Client: My target is the sulfur reduction protein DsrE from an endosymbiont of Galathealinum brachiosum: MVLGLLLITNGYKEDVIGLIKAGLNKGHTVNVFMMDEGVFYCQDKDIVALNDSDKISMSLCDRSCHLRGITAEMIPQSITEGSQLQNAMMHNAADRIINI

The starting design is an antibody Fv: VH: EVQLVESGGGLIQPGGSLRLSCSASEFDIFYFHMTWVRQAPGKGLEWVSIIKTTGSTHYADSVKGRFSISRDDSRNTLYLQMNSLRAEDTAVYYCARVYKVPGRPSPDNGLDIWGQGTMVTVSS VL: QSALTQPPSASGSPGQSVTISCTGTRSDVANLDYLSWYQQHPGKAPKLIISEATKRLSGVPARFSGSKSGNRASLTVSGLQTEDEADYYCSSWVSSRKQMVFGTGTKVTVL

Here is the predicted structure of the unmutated complex.
């Protein structure tokens, strides 16, 4: 199963971690896309640490970062800098999408 | 300016332990994969270890189980703990930063910033 | 046998061209899309000059160029100058082993 997580807001760290871990523990592929306020999760050490297998990917919207003062130098090297194209690809590939 | 400065090298007997430090200036190591590379006198470059931004670590076969890479993001410092040292570990040790290419989250890029190196000599 | 093999030496007169090969010797080092080249002068740290097999880093003279074909990458120094006398290393990440590997190194002498 391919699970998509669309992170739009900030402030739900425990829920985000819980959903990623639950998906990975069930053997699912987990794709995470961060946009709007959700881009701030890319600076969270605990969330970034989960992006460390071939079963998970993390990407974000470059425009959302620019609008919020997050420069390329402030995005961990393990996270793909992308666009709405990556969001559309996640929606097309996912069996289920959860918005937070 | 962006720089890396290694310290903690010296003379140590075989079987001993030594901890190297690498201080980063003008960039935040949290956002980069970081490496150690060594060069024995008169020899070529040998990759030693990497710590990824996720915190996961990988090692050369020659040092696995003896060396441990770590970092302290609050001090902007990379470490290499070297245990059970052997004569063949004698080398200049460099810390180096993985070059960031936008849109490429993997560690497969080259090393764009290097320190000056610190000498480790393992001898009786 | 090293995973990335280079000739031990190469030489040329000022103004000539020198080409250094870097050859993957195993199936897990046959894709060199992200191969890097480094220049190292005596007593100095290595300097990254080419990334992604062909891309010069900022400040690197245009006389340095990289190419690849199959399991072989090449660094060409055209218009050779005396300051180009150095050791040159290639490197690649080996995804199957989660390790970086350096080539065996090439000493370039300017005659």
């Amino acid at each position: 199963m391919v699970l998509g997580l669309l992170l739009i807001t900030n402030g739900y760290k425990e829920d985000v971690i819980g959903l990623i871990k639950a998906g990975l523990n069930k053997g699912h592929t987990v794709n995470v896309f961060m946009m709007d306020e959700g881009v701030f999760y890319c600076q969270d050490k605990d969330i970034v640490a989960l992006n460390d297998s071939d079963k998970i990917s993390m990407s974000l919207c470059d425009r959302s970062c620019h609008l919020r003062g997050i420069t390329a130098e402030m995005i961990p090297q393990s996270i793909t800098e992308g666009s709405q194209l990556q969001n559309a690809m996640m929606h097309n590939a996912a069996d289920r999408i959860i918005n937070i | 300016e962006v720089q890396l400065v290694e310290s903690g090298g010296g003379l140590i007997q075989p079987g001993g332990s030594l901890r190297l430090s690498c201080s980063a200036s003008e960039f935040d190591i949290f956002y980069f994969h970081m490496t150690w590379v060594r060069q024995a006198p008169g020899k070529g470059l040998e990759w030693v270890s990497i710590i990824k931004t996720t915190g996961s670590t990988h090692y050369a076969d020659s040092v696995k189980g003896r060396f441990s890479i770590s970092r302290d993001d609050s001090r902007n410092t990379l470490y290499l703990q070297m245990n059970s040292l052997r004569a063949e570990d004698t080398a200049v040790y460099y810390c180096a930063r993985v070059y960031k290419v936008p849109g490429r989250p993997s560690p497969d890029n080259g090393l764009d910033i290097w320190g000056q190196g610190t000498m480790v000599t393992v001898s009786s | 046998q090293s995973a990335l093999t280079q000739p031990p030496s190469a030489s040329g007169s000022p103004g000539q061209s020198v080409t250094i090969s870097c050859t993957g010797t195993r199936s897990d080092v046959a894709n060199l899309d992200y191969l890097s080249w480094y220049q190292q002068h005596p007593g100095k740290a290595p300097k990254l000059i080419i990334s992604e097999a062909t891309k010069r880093l900022s400040g690197v003279p245009a006389r340095f160029s990289g190419s690849k074909s199959g399991n072989r990458a090449s660094l060409t120094v055209s218009g050779l100058q005396t300051e180009d006398e150095a050791d040159y290393y290639c490197s690649s990440w080996v995804s199957s082993r989660k390790q970086m590997v350096f080539g065996t190194g090439t000493k370039v002498t300017v005659l």

How does it sit on the target?

Consultant: Every structure and binding verdict here comes from computation rather than experiment. Numbering runs sequentially along each chain.

The heavy chain gathers around the target loop from Ile75 to Ser78. Heavy-chain Phe30 and Tyr31 in CDR-H1 lie against target Gln43 and Pro76, while heavy-chain His33, Thr53, Val98, Tyr99 and Lys100 surround target Gln77. CDR-H2 also reaches target Asp52, and heavy-chain Asp73, in the framework, forms a salt bridge with target Lys45. Each mutant is built on the running best and compared with it.

Client: With heavy-chain Y31F, does the binder become less sticky toward the target?

Consultant: No, it is predicted to be about equally sticky. Removing the hydroxyl loses a hydrogen bond to target Gln43, but the ring still rests on target Glu73, Met74, Ile75 and Pro76, and the backbone still bonds to target Gln77. The hydroxyl appears dispensable. The starting design remains the running best.

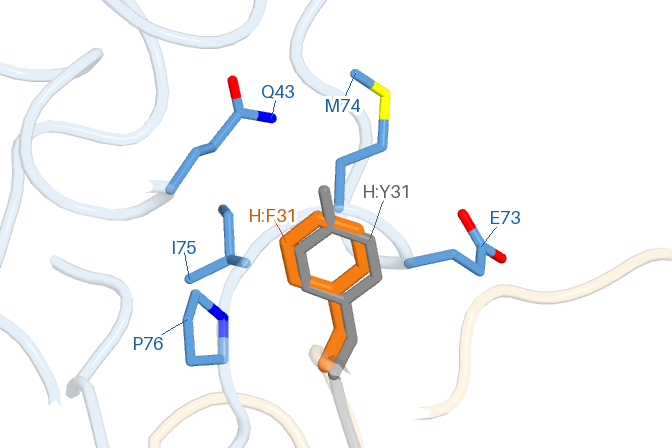
Heavy-chain Y31F beside target Gln43 and Glu73 to Pro76, with the old side chain gray, the new one orange and target residues blue. Throughout, dashed lines are the polar contacts of just the one model drawn; a bond that most other predictions lack is treated as absent in the text.

Client: Do heavy-chain F30S and Y31R cost us anything in binding?

Consultant: Yes, a large loss is predicted, with no reliable pose. Heavy-chain Phe30 covers target Gln43, Lys45 and Pro76, next to the Tyr31 ring. Small serine and flexible, charged arginine probably replace those broad surfaces poorly, though their effects cannot be separated. We keep neither.

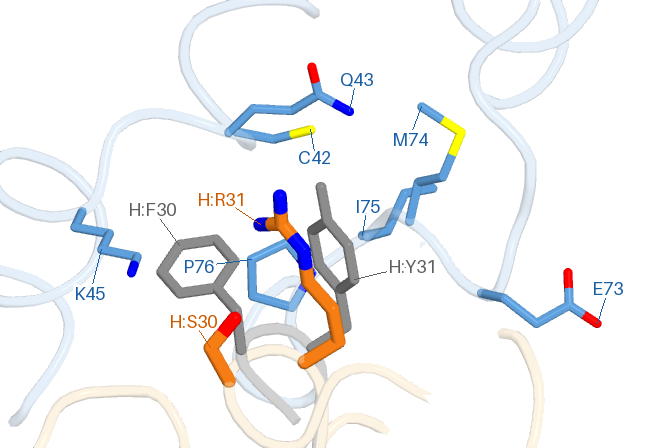
Heavy-chain F30S and Y31R with target Gln43, Lys45 and Glu73 to Pro76.

Client: I'm thinking about heavy-chain K52E. Worth it?

Consultant: Not for binding; little change is expected. This CDR-H2 charge reversal removes a salt bridge to target Asp52, and heavy-chain Thr54 loses its hydrogen bond to the same residue. Glutamate finds no lasting partner. Those polar links seem to add little, perhaps because water competes for them. Lysine stays.

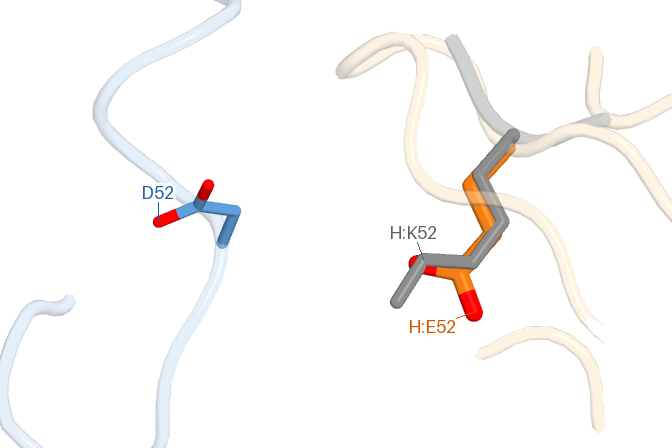
Heavy-chain K52E with target Asp52.

Client: Heavy-chain V98A with P107G would impair recognition of the target. True?

Consultant: True, recognition is predicted to suffer. In CDR-H3, alanine only grazes target Gln77, where valine packs against it. Glycine brushes that glutamine, while proline has no stable contact. Heavy-chain Lys52 also loses its salt bridge to target Asp52. Trading rigid proline for glycine may loosen the loop, but neither replacement is isolated, and both are dropped.

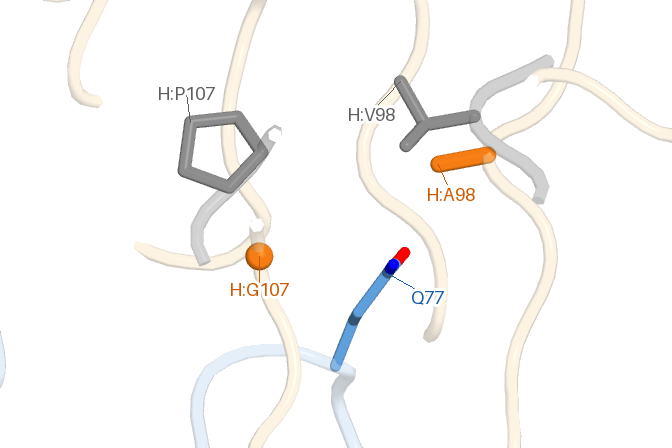
Heavy-chain V98A and P107G with target Gln77.

Client: Do heavy-chain Y31R and F32L disrupt association with the target?

Consultant: Yes, severely in the prediction, which settles on no dependable arrangement. Heavy-chain Phe32 only skims target Glu73 and Gln77, whereas Tyr31 packs extensively. Losing that tyrosine ring is the likelier cause, though the phenylalanine could support CDR-H1's shape. The running best stands.

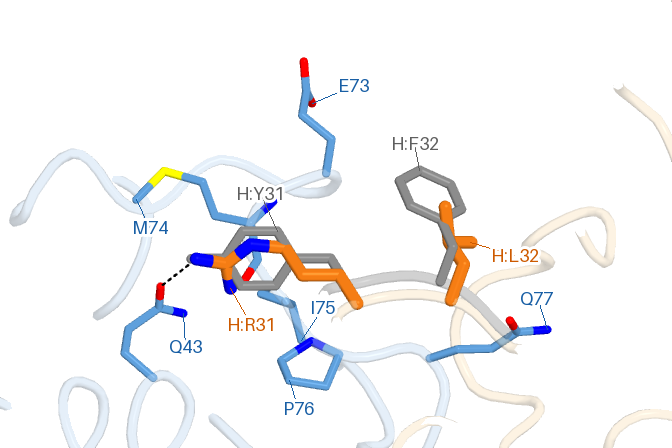
Heavy-chain Y31R and F32L with target Gln43 and Glu73 to Gln77.

Client: With heavy-chain V98D and G110A, does the binder become less sticky?

Consultant: Yes, it is predicted to be far less sticky, and its placement is uncertain. Aspartate puts a charge where valine meets target Gln77, which could be costly if shielded from water. Heavy-chain Gly110 has no regular target contact, but alanine might strain CDR-H3. Neither is kept.

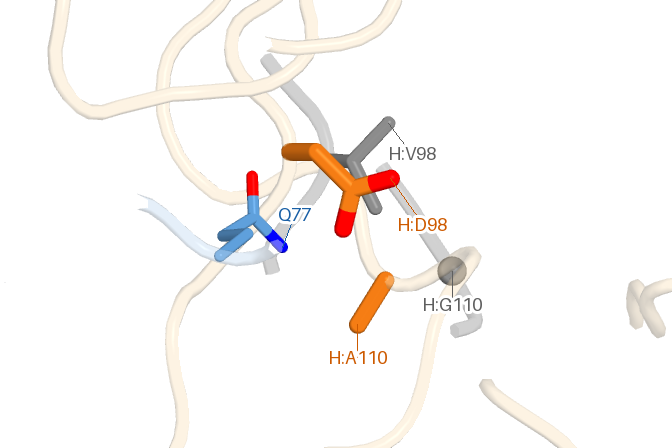
Heavy-chain V98D and G110A with target Gln77.

Client: Do heavy-chain Y31G, S56P, Y99K and G103F cost us any binding?

Consultant: Yes, modelled binding falls sharply, leaving no trustworthy pose. Glycine strips away the CDR-H1 ring, and proline removes the serine that bonds to target Asp52. CDR-H3 changes both at Tyr99, whose backbone bonds to target Gln77, and at Gly103, near target Thr80 and Glu81. The blame cannot be divided, and all are discarded.

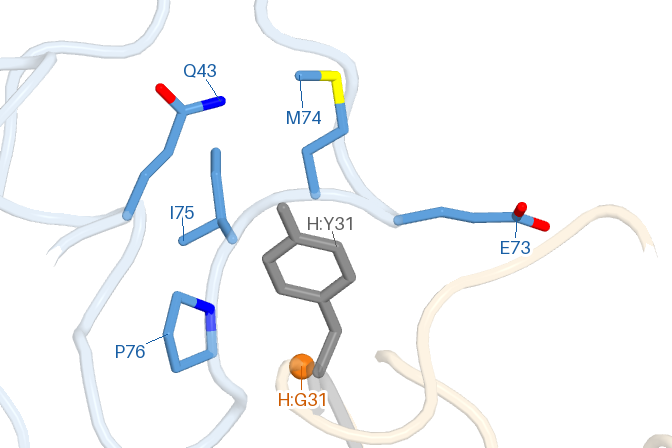
Heavy-chain Y31G with target Gln43 and Glu73 to Pro76.

Client: Is heavy-chain T53V worth it?

Consultant: Not for binding, which is expected to stay about level. Threonine hydrogen-bonds to the side chain and backbone of target Ser78. Similarly shaped valine cannot, but it keeps the packing on target Pro76 and Gln77 and adds packing on target Val48 and Ser78. Nonpolar contact plausibly offsets the lost bonds. Threonine stays.

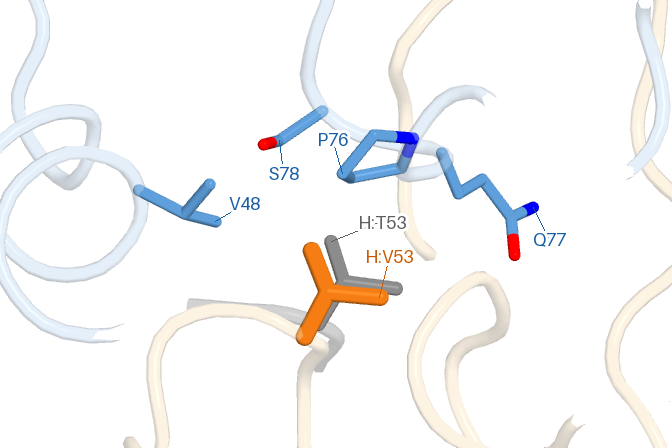
Heavy-chain T53V with target Val48, Pro76, Gln77 and Ser78.

Client: Heavy-chain V98G with P102R would impair recognition. True?

Consultant: Not true; recognition is predicted to improve, and this becomes the running best. The contacts do not explain why. Glycine gives up most of valine's contact with target Gln77, and arginine has no consistent partner, where proline grazes target Glu81. CDR-H3 may settle differently, or the positive charge may suit this acidic region, but the credit belongs to the pair.

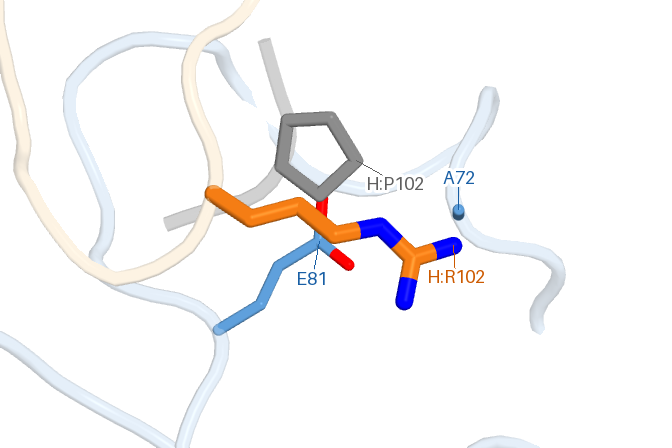
Heavy-chain P102R with target Ala72 and Glu81.

Client: Do heavy-chain F32M, S56F, Y99G and R104S disrupt association?

Consultant: Yes, predicted association is badly disrupted, with no clear pose. Heavy-chain Ser56 loses the hydroxyl that bonds to target Asp52. Heavy-chain Phe32 and Arg104 touch the target only lightly, and Tyr99 bonds to target Gln77 through its backbone, so altered loop shapes may contribute. None carries forward.

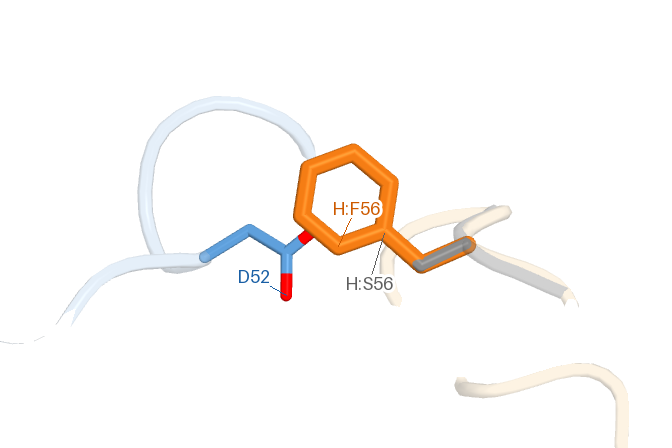
Heavy-chain S56F, laid onto the earlier design's pose, with target Asp52.

Client: With heavy-chain F30Y, T53I, G103F and P105E, is the binder less sticky?

Consultant: Yes, much less in the prediction, and no convincing complex emerges. Heavy-chain Phe30 lies against target Gln43 and Lys45, while Thr53 and Pro105 both contact target Ser78. Added bulk could crowd the interface, and glutamate brings negative charge toward an acidic target. These are only possibilities, and we drop the set.

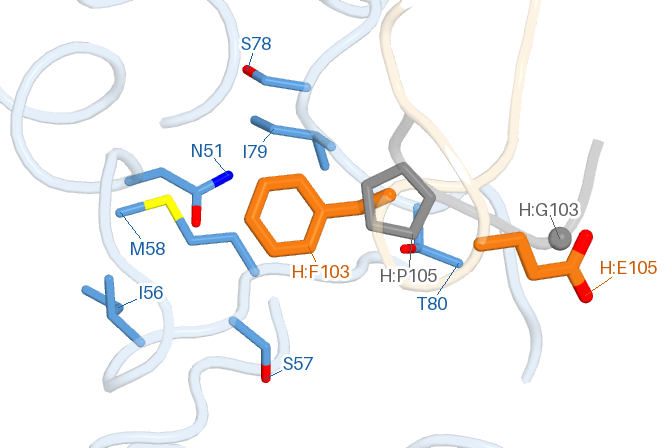
Heavy-chain G103F and P105E, laid onto the earlier design's pose, with target Asn51 and Ser78 to Thr80.

Client: Do heavy-chain Y31R and S56F cost us anything?

Consultant: Yes, a heavy loss of binding is predicted, without a credible pose. The ring over target Glu73 to Pro76 goes, as does the hydroxyl facing target Asp52. Every mutant with heavy-chain Arg31 so far fares badly, which casts suspicion on it, although it never appears alone. The running best is unchanged.

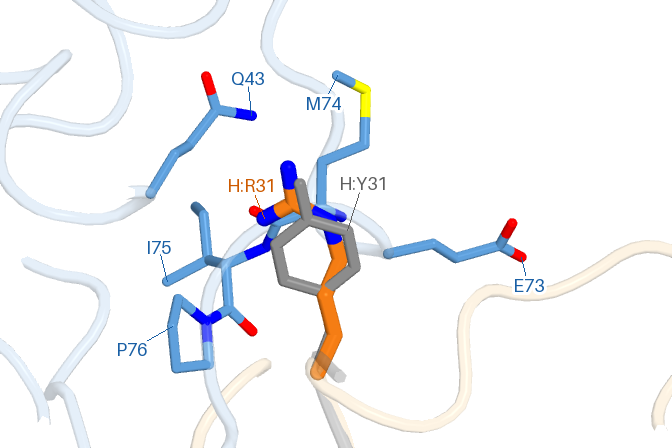
Heavy-chain Y31R, laid onto the earlier design's pose, with target Gln43 and Glu73 to Pro76.

Client: How about heavy-chain K100T with G103N? Worth it?

Consultant: Probably not; binding is predicted to fall. Threonine still packs on target Gln77 but loses lysine's hydrogen bonds to the backbone of target Ala72 and Ile75, presumably being too short. Asparagine grazes target Asp62 and Glu81, where glycine grazes target Thr80 and Glu81. Heavy-chain Arg102 gains packing on target Ala72 and a salt bridge to target Glu81, apparently without compensating. We leave this pair behind.

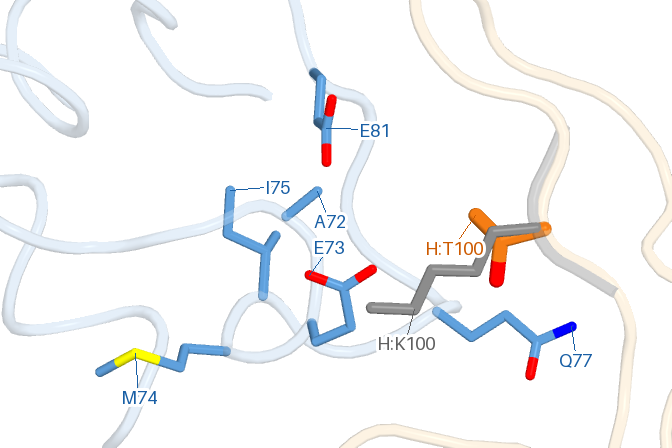
Heavy-chain K100T with target Ala72 to Ile75, Gln77 and Glu81.

Client: On the present running best, heavy-chain Y31F would impair recognition. True?

Consultant: Not true; predicted recognition stays about steady. Phenylalanine packs against target Gln43 instead of hydrogen-bonding to it, and keeps the other contacts. Again the ring seems to be what counts. The running best retains tyrosine.

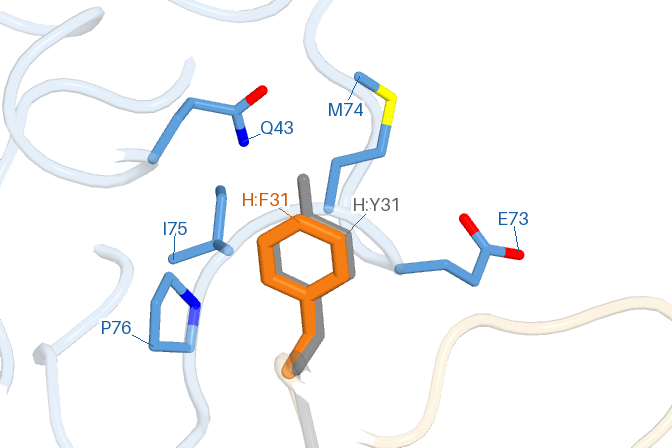
Heavy-chain Y31F with target Gln43 and Glu73 to Pro76.

Client: Do heavy-chain F30I, Y31F and S56K, together with light-chain D33E, disrupt association?

Consultant: No, association is predicted to strengthen, making this the running best. Heavy-chain Phe31 preserves the ring packing, and Lys100 gains a hydrogen bond to the backbone of target Glu73. Yet heavy-chain Ile30 gives up the packing on target Gln43 and Lys45, and Lys56 the bond to target Asp52. Light-chain position 33, in CDR-L1, has no persistent contact either way. The new bond may help, but no single replacement earns the credit.

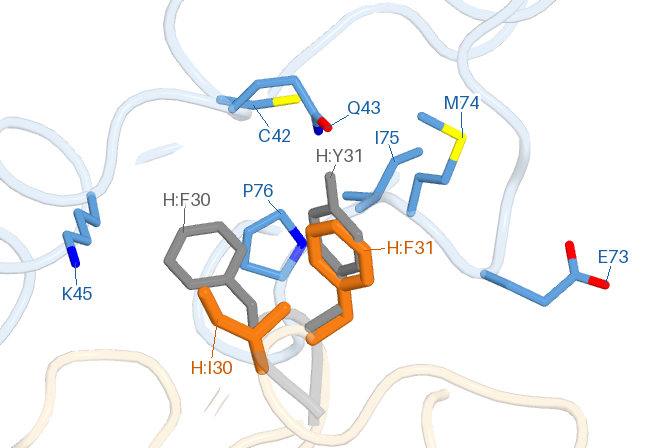
Heavy-chain Y31F and F30I with target Gln43, Lys45 and Glu73 to Pro76.

Client: With heavy-chain G103N alone, does the binder become less sticky?

Consultant: No, it is predicted to become stickier, and we adopt it as the running best. Glycine's backbone here already bonds to target Glu81 and Gln86, and asparagine's does likewise, while heavy-chain Phe31 loses packing on target Gln43 and Ile75. Contacts therefore do not account for the gain; asparagine may steady the loop. This also points toward heavy-chain K100T as the problem in the earlier pair, though the background differs.

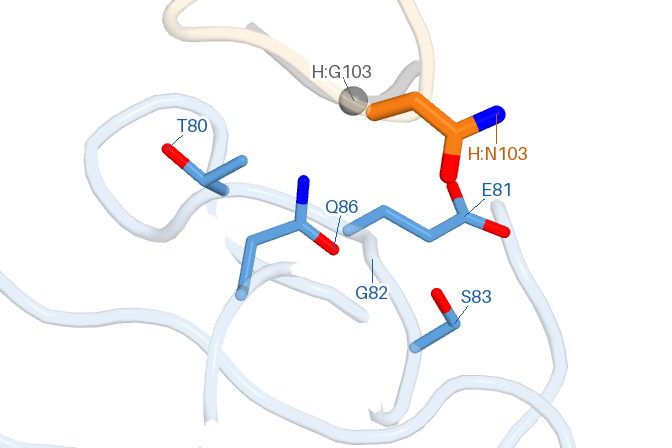
Heavy-chain G103N with target Thr80 to Ser83 and Gln86.

Client: Do heavy-chain F31L, F32I, T54N and K100F cost us binding?

Consultant: Yes, predicted binding drops steeply, and the pose is unresolved. Both CDR-H1 rings against target Glu73 disappear, and the threonine packed on target Asn51 changes. Phenylalanine also cannot donate lysine's hydrogen bonds to the backbone of target Ala72, Glu73 and Ile75. Several losses probably combine, and we keep none of these replacements.

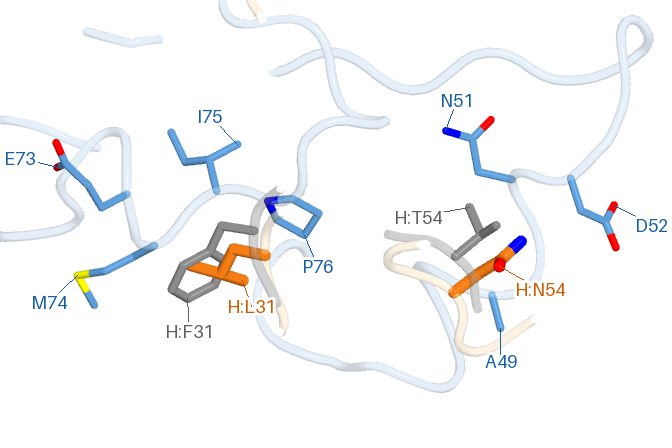
Heavy-chain F31L and T54N with target Asn51, Asp52 and Glu73 to Pro76.

Client: I'm considering heavy-chain F31P, F32Y, Y99K and S106K. Worth it?

Consultant: Probably not; a large fall in binding is predicted, with no secure placement. Proline removes the aromatic ring at heavy-chain position 31 and lacks a backbone NH, endangering the bond to target Gln77. Heavy-chain Phe32 packs on target Glu73, while Tyr99 skims target Gln77 and Ser106 packs on it, so the lysines might crowd that glutamine. The causes are inseparable, and the running best stands.

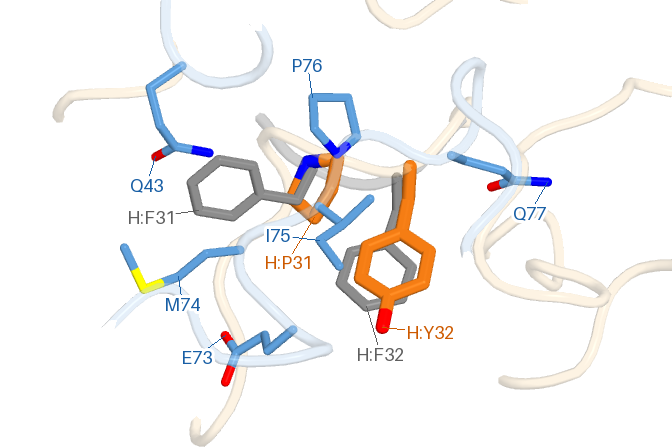
Heavy-chain F31P and F32Y, laid onto the earlier design's pose, with target Gln43 and Glu73 to Gln77.

Client: Which design is best overall?

Consultant: The one carrying heavy-chain F30I, Y31F, S56K, V98G, P102R and G103N with light-chain D33E. It is predicted to bind far better than the start, with a confidently modelled interface: VH: EVQLVESGGGLIQPGGSLRLSCSASEFDIIFFHMTWVRQAPGKGLEWVSIIKTTGKTHYADSVKGRFSISRDDSRNTLYLQMNSLRAEDTAVYYCARGYKVRNRPSPDNGLDIWGQGTMVTVSS VL: QSALTQPPSASGSPGQSVTISCTGTRSDVANLEYLSWYQQHPGKAPKLIISEATKRLSGVPARFSGSKSGNRASLTVSGLQTEDEADYYCSSWVSSRKQMVFGTGTKVTVL

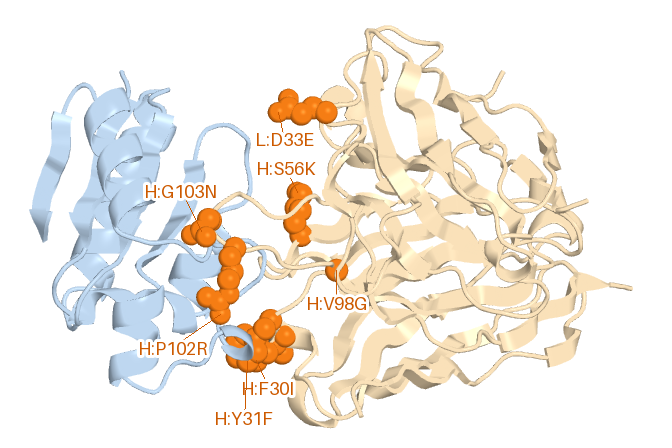
The whole final complex, with the target pale blue, the binder pale orange and side chains that differ from the start as orange spheres.

Client: So what does this target want from a binder?

Consultant: The predictions favor a grip on target Glu73 to Ser78, combining packing with backbone hydrogen bonds. They favor an aromatic ring, tyrosine or phenylalanine, at heavy-chain position 31, and lysine at heavy-chain 100 to reach the target backbone. Heavy-chain His33 holds target Gln77 and Ser78, alongside position 53, where threonine or valine serves.

Further out, the best model has heavy-chain Asn103 bonding through its backbone to target Glu81 and Gln86. Charges pair around it: heavy-chain Arg102 with target Asp62 and Glu81, heavy-chain Asp73 with target Lys45, and light-chain Lys98 with target Asp54. Their individual worth is untested, while the bonds to target Asp52 and the ring at heavy-chain 30 appear expendable.

The predictions disfavor mutants that lose the heavy-chain ring at 31 or lysine at 100, or that place aspartate at 98 or phenylalanine at 56 or 103, although each of those warnings comes from combined replacements.